Mutating a minibinder against a Paenibacillaceae glyoxalase/fosfomycin resistance/dioxygenase domain-containing protein

The target is a glyoxalase/fosfomycin resistance/dioxygenase domain-containing protein from Paenibacillaceae.

Target sequence: MINIFQRIDCNFIPVSSLNESTKWYIDVFGCSFVWKEEAGYVALNVSNEIEAGKSANAMLGHAMITLVESEDFNPLCFIKNGIKHPFMNFYTTDIERAHLLLIEKGVTVDPIVDEGNLKYFNFIELNGHHMGVCSF

Starting minibinder: GDAEKAADMDELVELIVEGANAYEKYTLEGKQDYVREQILMAMEFVGVSDELHEKYLGRLEEILAELAEAAQ

The predicted pose of the binder on its target:
Amino acid sequence: MINIFQRIDCNFIPVSSLNESTKWYIDVFGCSFVWKEEAGYVALNVSNEIEAGKSANAMLGHAMITLVESEDFNPLCFIKNGIKHPFMNFYTTDIERAHLLLIEKGVTVDPIVDEGNLKYFNFIELNGHHMGVCSF
Amino acid sequence: GDAEKAADMDELVELIVEGANAYEKYTLEGKQDYVREQILMAMEFVGVSDELHEKYLGRLEEILAELAEAAQ
Repeated sequence: MINIFQRIDCNFIPVSSLNESTKWYIDVFGCSFVWKEEAGYVALNVSNEIEAGKSANAMLGHAMITLVESEDFNPLCFIKNGIKHPFMNFYTTDIERAHLLLIEKGVTVDPIVDEGNLKYFNFIELNGHHMGVCSF
Repeated sequence: GDAEKAADMDELVELIVEGANAYEKYTLEGKQDYVREQILMAMEFVGVSDELHEKYLGRLEEILAELAEAAQ
């Protein structure tokens, strides 16, 4: 059986201001530019592995975040057990550090939940989208 | 205008250099390549004039030299 998809290329994130959101994602998440398109798209890398001696191809295994300028969108989330659940989830090697950095940047964050072999928390990014973070 | 675009560029240059310096795994060459690529992309993103493009290419050369000096 040959799978018809090789990877998730990106997550599309609607934003109200491409300029403001791009700067925010670079400042707060430490993202970096991949490409820009005149019709209101900016693709960003989440990982800083570009220096690993590889071209942009070394980043092909990681999903990008593609910001899409939109005049009308709903916050990205869904309902589970009556509670808004994040639509996107990041992995981090140091969840306590990530949590502190988001707080320092003024992000609305939930407390870290420690379930033994899994730690996680949720936050709300600049455009109101619900996101999660985990470490394991 | 050019004043607003220069302010955007100054902010982005600062963020790019901070990010490059925060990533401990970079060799000097890798850090310089990252900073060069990202500042060039920032100029495209901002849509700088020819004058600003020349200005920030000059600023880039200064930054690359500063990175090399700091690595000694």

All structures and binding effects here are computed estimates that still need checking by experiment.

1. The first round is E11Q+F45Q. Binder Glu11, in helix 1, forms a salt bridge with target Lys23, while Phe45, in helix 2, sits among target Leu18, Asn19, Thr22, Phe33, Lys36 and Val42. Going by the prediction, E11Q+F45Q probably impairs binding severely, so the starting design stays. The variant has no reliable bound pose. Losing a charge pair and putting an amide in a largely hydrophobic pocket could both hurt, and this round cannot separate them.

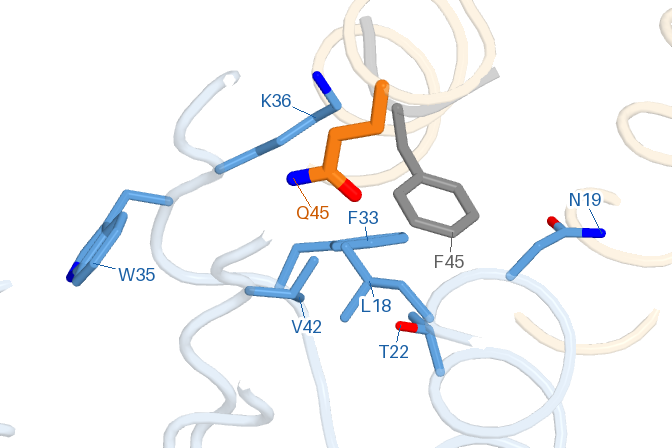
F45Q overlaid on the earlier pose near target Leu18, Thr22, Phe33 and Val42, with the old side chain gray, the new one orange and target residues blue. Dashes in these pictures mark polar contacts in a single prediction; the text counts only contacts that most of the models share.

2. Next is D8L+E44Y. Binder Asp8, in helix 1, also pairs with target Lys23, and Glu44, in helix 2, just grazes target Lys36. I'd call this a heavy loser for predicted binding against the starting design, and it is dropped. The new contacts are too uncertain to read. Leucine cannot replace the salt bridge, which is a plausible cause, though the bulky tyrosine may contribute.

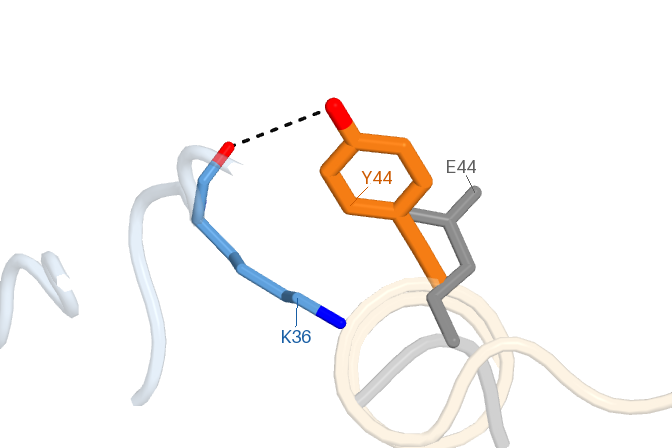
E44Y beside target Lys36.

3. Q38W+F45Y changes helix 2. Binder Gln38 rests against target Ser32 and Phe33 and hydrogen-bonds to the Phe33 backbone, while Phe45 occupies its pocket. In silico, the pair should lower affinity sharply, so the starting design remains. No convincing complex emerges. I suspect that tryptophan cannot reproduce the glutamine's hydrogen bond, or that the pocket has no place for tyrosine's hydroxyl.

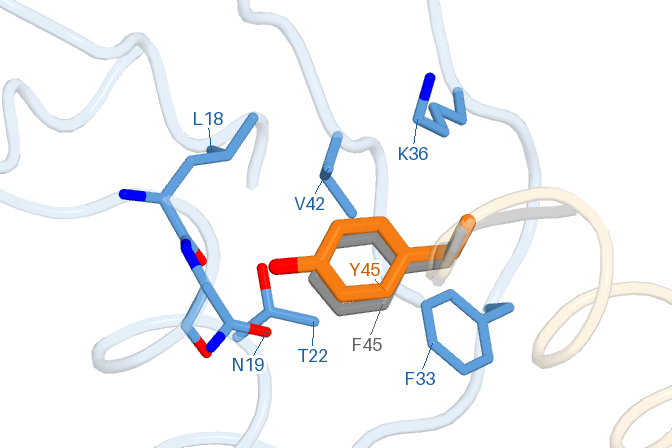
F45Y superimposed on the earlier pose, among target Leu18, Asn19, Thr22, Phe33 and Val42.

4. This round tests L15G+A65E. Binder Leu15, in helix 1, leans on target Asp27, and Ala65, in helix 3, has no consistent target contact. For L15G+A65E, predicted binding is lower than for the starting design, and neither mutation is kept. The binder's placement becomes uncertain. Glycine removes a contacting side chain and tends to destabilize helices, making it the likelier cause, although it is not tested alone.

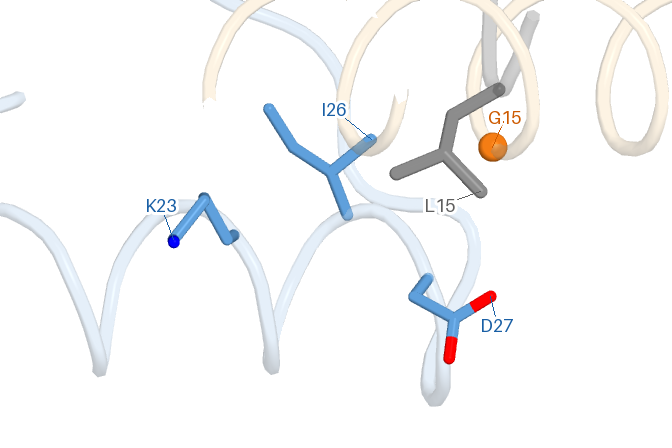
L15G with target Lys23, Ile26 and Asp27.

5. Y23Q+Q38Y replaces a binder loop tyrosine that lies against target Asn48, along with the glutamine that bonds to the target Phe33 backbone. The binder carrying Y23Q+Q38Y is predicted to underperform the best design so far by a wide margin and is set aside. There is no dependable pose to inspect. As in round 3, an aromatic ring at 38 may be a poor substitute for an amide that reaches the target strand.

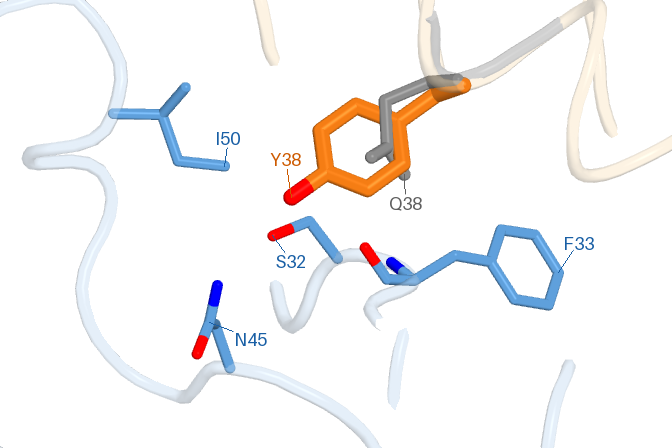
Q38Y laid onto the earlier pose, with target Ser32, Phe33, Asn45 and Ile50.

6. T27E+G30Y alters binder Thr27 in the loop and Gly30 in helix 2, neither of which regularly touches the target. As modelled, the pair probably makes no real difference to binding, so the starting design stays. Glu27 still finds no steady partner, while Tyr30 settles against target Ile50 and Lys54. These extra contacts may be too exposed to add much.

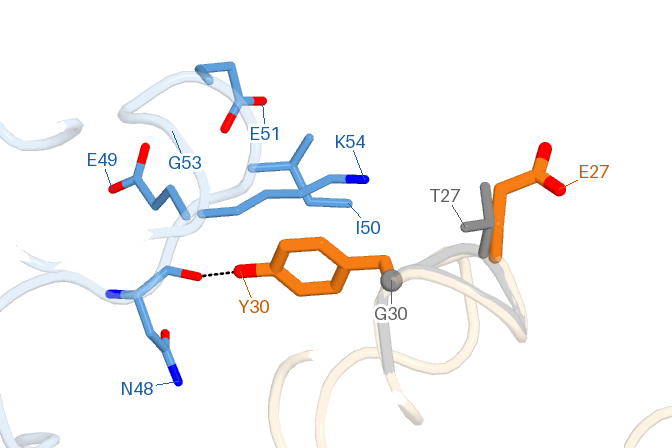
T27E+G30Y near target Asn48, Glu49, Ile50 and Lys54.

7. Now take L12M+Y34L. Binder Leu12, in helix 1, brushes target Lys23 and Ile26, and Tyr34, in helix 2, lies across target Ser32 and Ile50. I'd call this a loser for computed binding relative to the starting design, and it goes no further. The model cannot place the variant with confidence. Leucine lacks tyrosine's reach and hydroxyl, which may matter, but the more flexible methionine could also carry a cost.

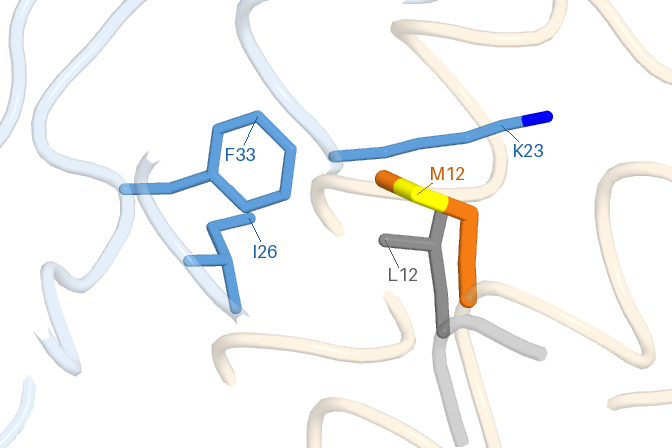
L12M next to target Lys23, Ile26 and Phe33.

8. D8W+Y34N swaps the binder aspartate paired with target Lys23 and the tyrosine covering target Ser32 and Ile50. In silico, affinity should fall far below that of the starting design, which is retained. No trustworthy pose comes out. My reading is that the binder gives up a charge pair and a broad aromatic surface together, with the share of each unknown.

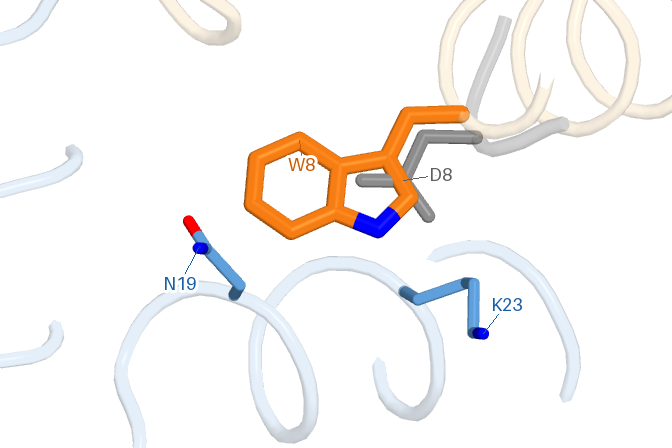
D8W with target Asn19 and Lys23.

9. K31R+E44N sits in helix 2, where binder Lys31 has no lasting target contact and Glu44 only skims target Lys36. For this pair, predicted binding is steady, and the starting design stays. Arg31 and Asn44 are as little involved as the residues they replace. Elsewhere, binder Met41 gains contact with target Val34, and binder Tyr34 loses target Ile50. The negative charge at 44 looks dispensable, at least in this combination.

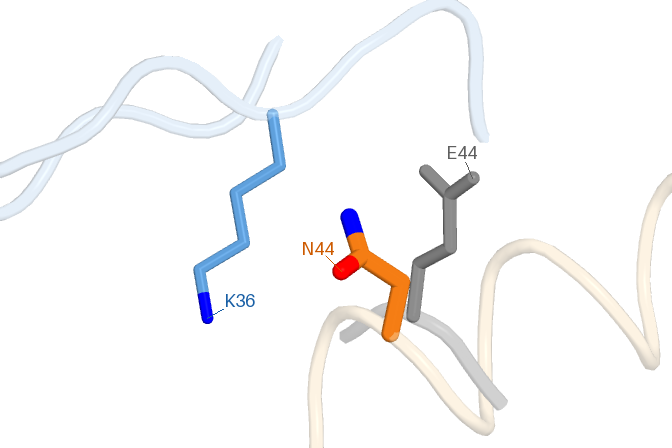
E44N beside target Lys36.

10. Q38N+M41F shortens the binder glutamine at target Ser32 and Phe33 and replaces Met41, which reaches from helix 2 to target Phe33 and Trp35. This variant is expected to underperform the best design so far in binding and is not kept. Its bound arrangement is unresolved. Asparagine keeps the amide but may fall short of the target backbone, and a rigid ring may fit less well than flexible methionine.

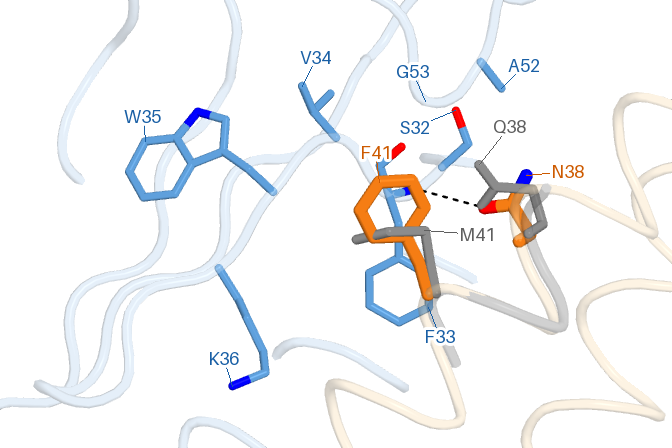
Q38N+M41F along target Ser32, Phe33, Val34 and Trp35.

11. L15F+E44H revisits the binder leucine against target Asp27 and the glutamate at the fringe of target Lys36. By the calculation, L15F+E44H probably impairs binding greatly, leaving the starting design in place. No reliable contacts can be assigned. Since position 44 accepts asparagine, I lean toward crowding by Phe15, but both variants with a ring at 44 also fare badly.

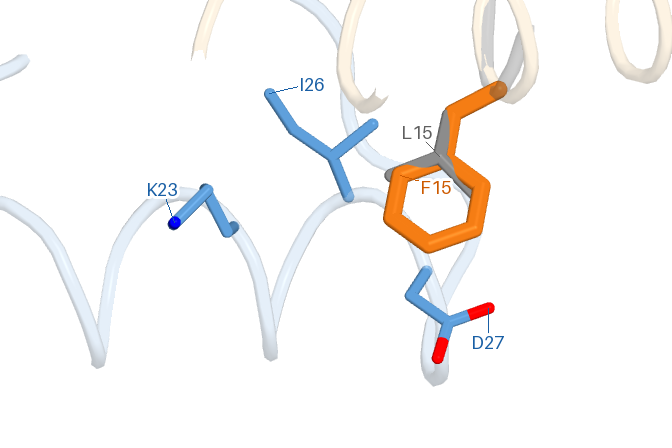
L15F overlaid on the earlier pose, near target Lys23, Ile26 and Asp27.

12. D8K+Y26N reverses the charge of binder Asp8, the partner of target Lys23, and replaces loop residue Tyr26, which lightly touches target Asn48. I'd call it a major loser for predicted binding against the starting design, and it is discarded. The complex is again poorly defined. Lysine facing lysine should be repulsive, and every variant lacking Asp8 does much worse, though always with a second mutation present.

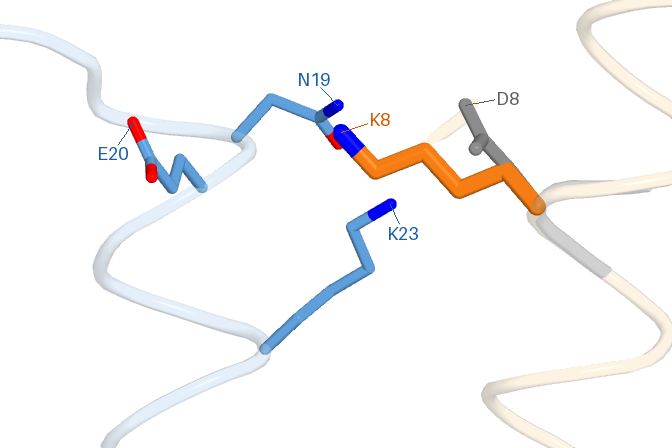
D8K placed on the earlier pose, with target Asn19, Glu20 and Lys23.

13. G19N+Y26K changes binder Gly19, a helix 1 residue with no steady target contact, and Tyr26, which grazes target Asn48. In silico, this should raise affinity greatly, and the variant becomes the best design so far. Binder Asn19 hydrogen-bonds to the backbone of target Ile26 and rests on target Gly30, while Lys26 only brushes target Asn48. Binder Tyr34 gains a hydrogen bond to target Ser32 but loses Ile50, and binder Gln38 picks up target Ala52. The new backbone bond, perhaps with a steadier helix, is my preferred explanation, though G19N is not isolated.

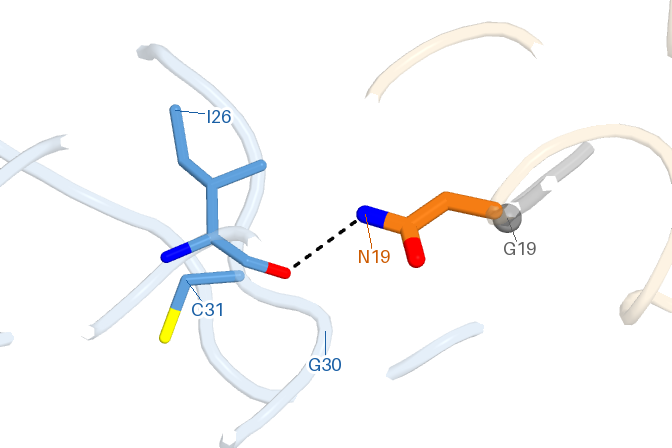
G19N with target Ile26, Gly30 and Cys31.

14. K25H+E37K is made on the G19N+Y26K background. Binder Lys25, in the loop, has no consistent partner here, and Glu37, in helix 2, touches target Ala52. For K25H+E37K, computed binding holds about level, so neither is carried forward. His25 makes no steady contact, Lys37 just reaches target Gly53, and binder Gln38 loses target Ala52. Contact with that alanine seems to be worth little.

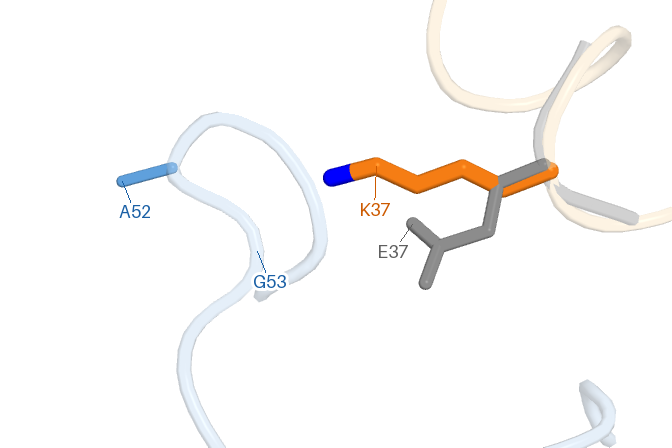
E37K near target Ala52 and Gly53.

15. Y23S+A42W shrinks the binder tyrosine against target Asn48 and enlarges Ala42, a helix 2 residue in slight contact with target Phe33. The binder carrying both is predicted to fall far behind the best design so far and is dropped. It has no credible pose. Tryptophan may be too big for a spot already so close to the target, although losing the tyrosine could matter too.

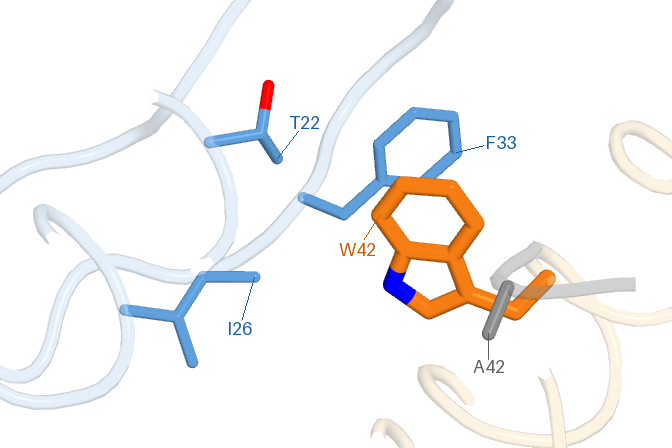
A42W with target Thr22, Ile26 and Phe33.

16. Y23K+K26Y exchanges two binder loop residues, restoring the original tyrosine at 26. Beforehand, Tyr23 lies against target Asn48 and Lys26 skims it. On the prediction, the swap probably improves binding, and it becomes the best design so far, with G19N retained. Binder Lys23 lightly touches target Gly30 and Asn48, Tyr26 now rests on target Ile50, and Gln38 loses target Ala52. An aromatic ring may be more useful against hydrophobic Ile50 than against polar Asn48, but the credit belongs to the pair.

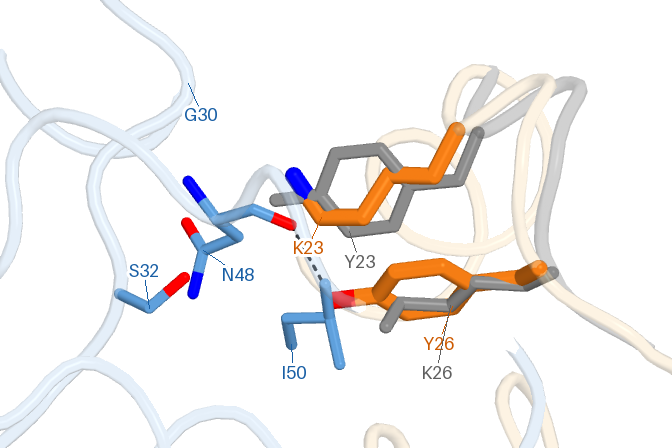
Y23K+K26Y with target Gly30, Ser32, Asn48 and Ile50.

17. G30E+L57M changes binder Gly30 in helix 2 and Leu57 in helix 3, both without regular target contacts. I'd call it neutral for predicted binding against the best design so far, and it is not adopted. Glu30 meets target Ile50, Met57 has no steady partner, and binder Tyr26 adds a hydrogen bond to target Asn48. The contacts do not explain the lack of gain, though it echoes round 6.

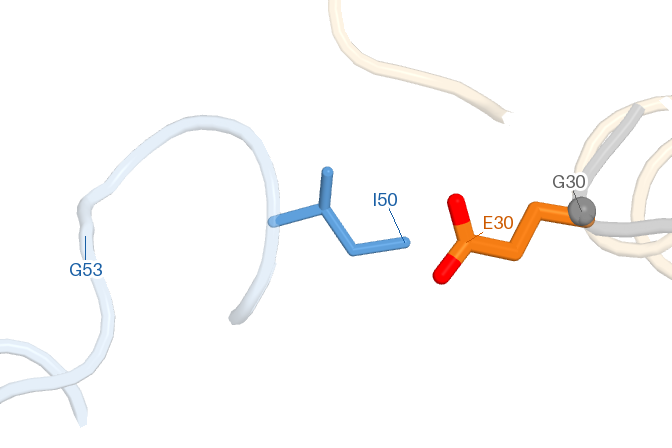
G30E near target Ile50 and Gly53.

The overall best is the design from round 16. It differs from the start by G19N+Y23K, has a confidently modelled interface and is predicted to bind far better.

Final sequence: GDAEKAADMDELVELIVENANAKEKYTLEGKQDYVREQILMAMEFVGVSDELHEKYLGRLEEILAELAEAAQ

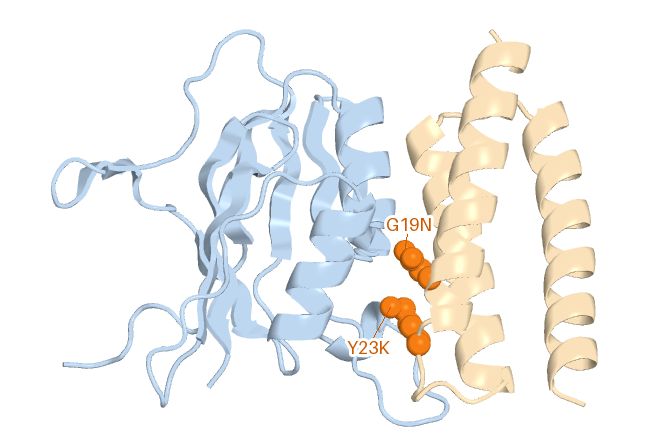
The whole final complex, with the target pale blue, the binder pale orange and the side chains that differ from the start as orange spheres.

For this target, the predictions favor a helix 2 that combines hydrophobic packing with hydrogen bonds along the strand around target Phe33. Binder Phe45 fills the pocket lined by target Leu18, Asn19, Thr22, Phe33 and Val42, and flexible Met41 covers target Phe33 and Trp35. Binder Gln38 supplies a long amide for the target Phe33 backbone, and Tyr34 both packs against and hydrogen-bonds to target Ser32.

On helix 1, they favor acidic residues at 8 and 11 to pair with target Lys23, leucines at 12 and 15 against target Phe33 and Asp27, and a small amide at 19 for the backbone of target Ile26. In the binder loop, the preferred combination is Lys23 with Tyr26, whose ring meets target Ile50. The final model also pairs binder Lys25 with target Glu49 and leaves binder Glu18 near the like-charged target Asp27, a possible liability that no round tests.

The things to avoid are inferred from paired mutations, so they are less certain at any single position. The predictions disfavor removing the acids facing target Lys23, adding polarity at binder position 45, shortening Gln38 or Tyr34, putting glycine at 15, and placing rings at 15, 38, 41, 42 or 44. Extra contacts from binder position 30 to the target loop around Ile50 are tolerated but bring no predicted gain.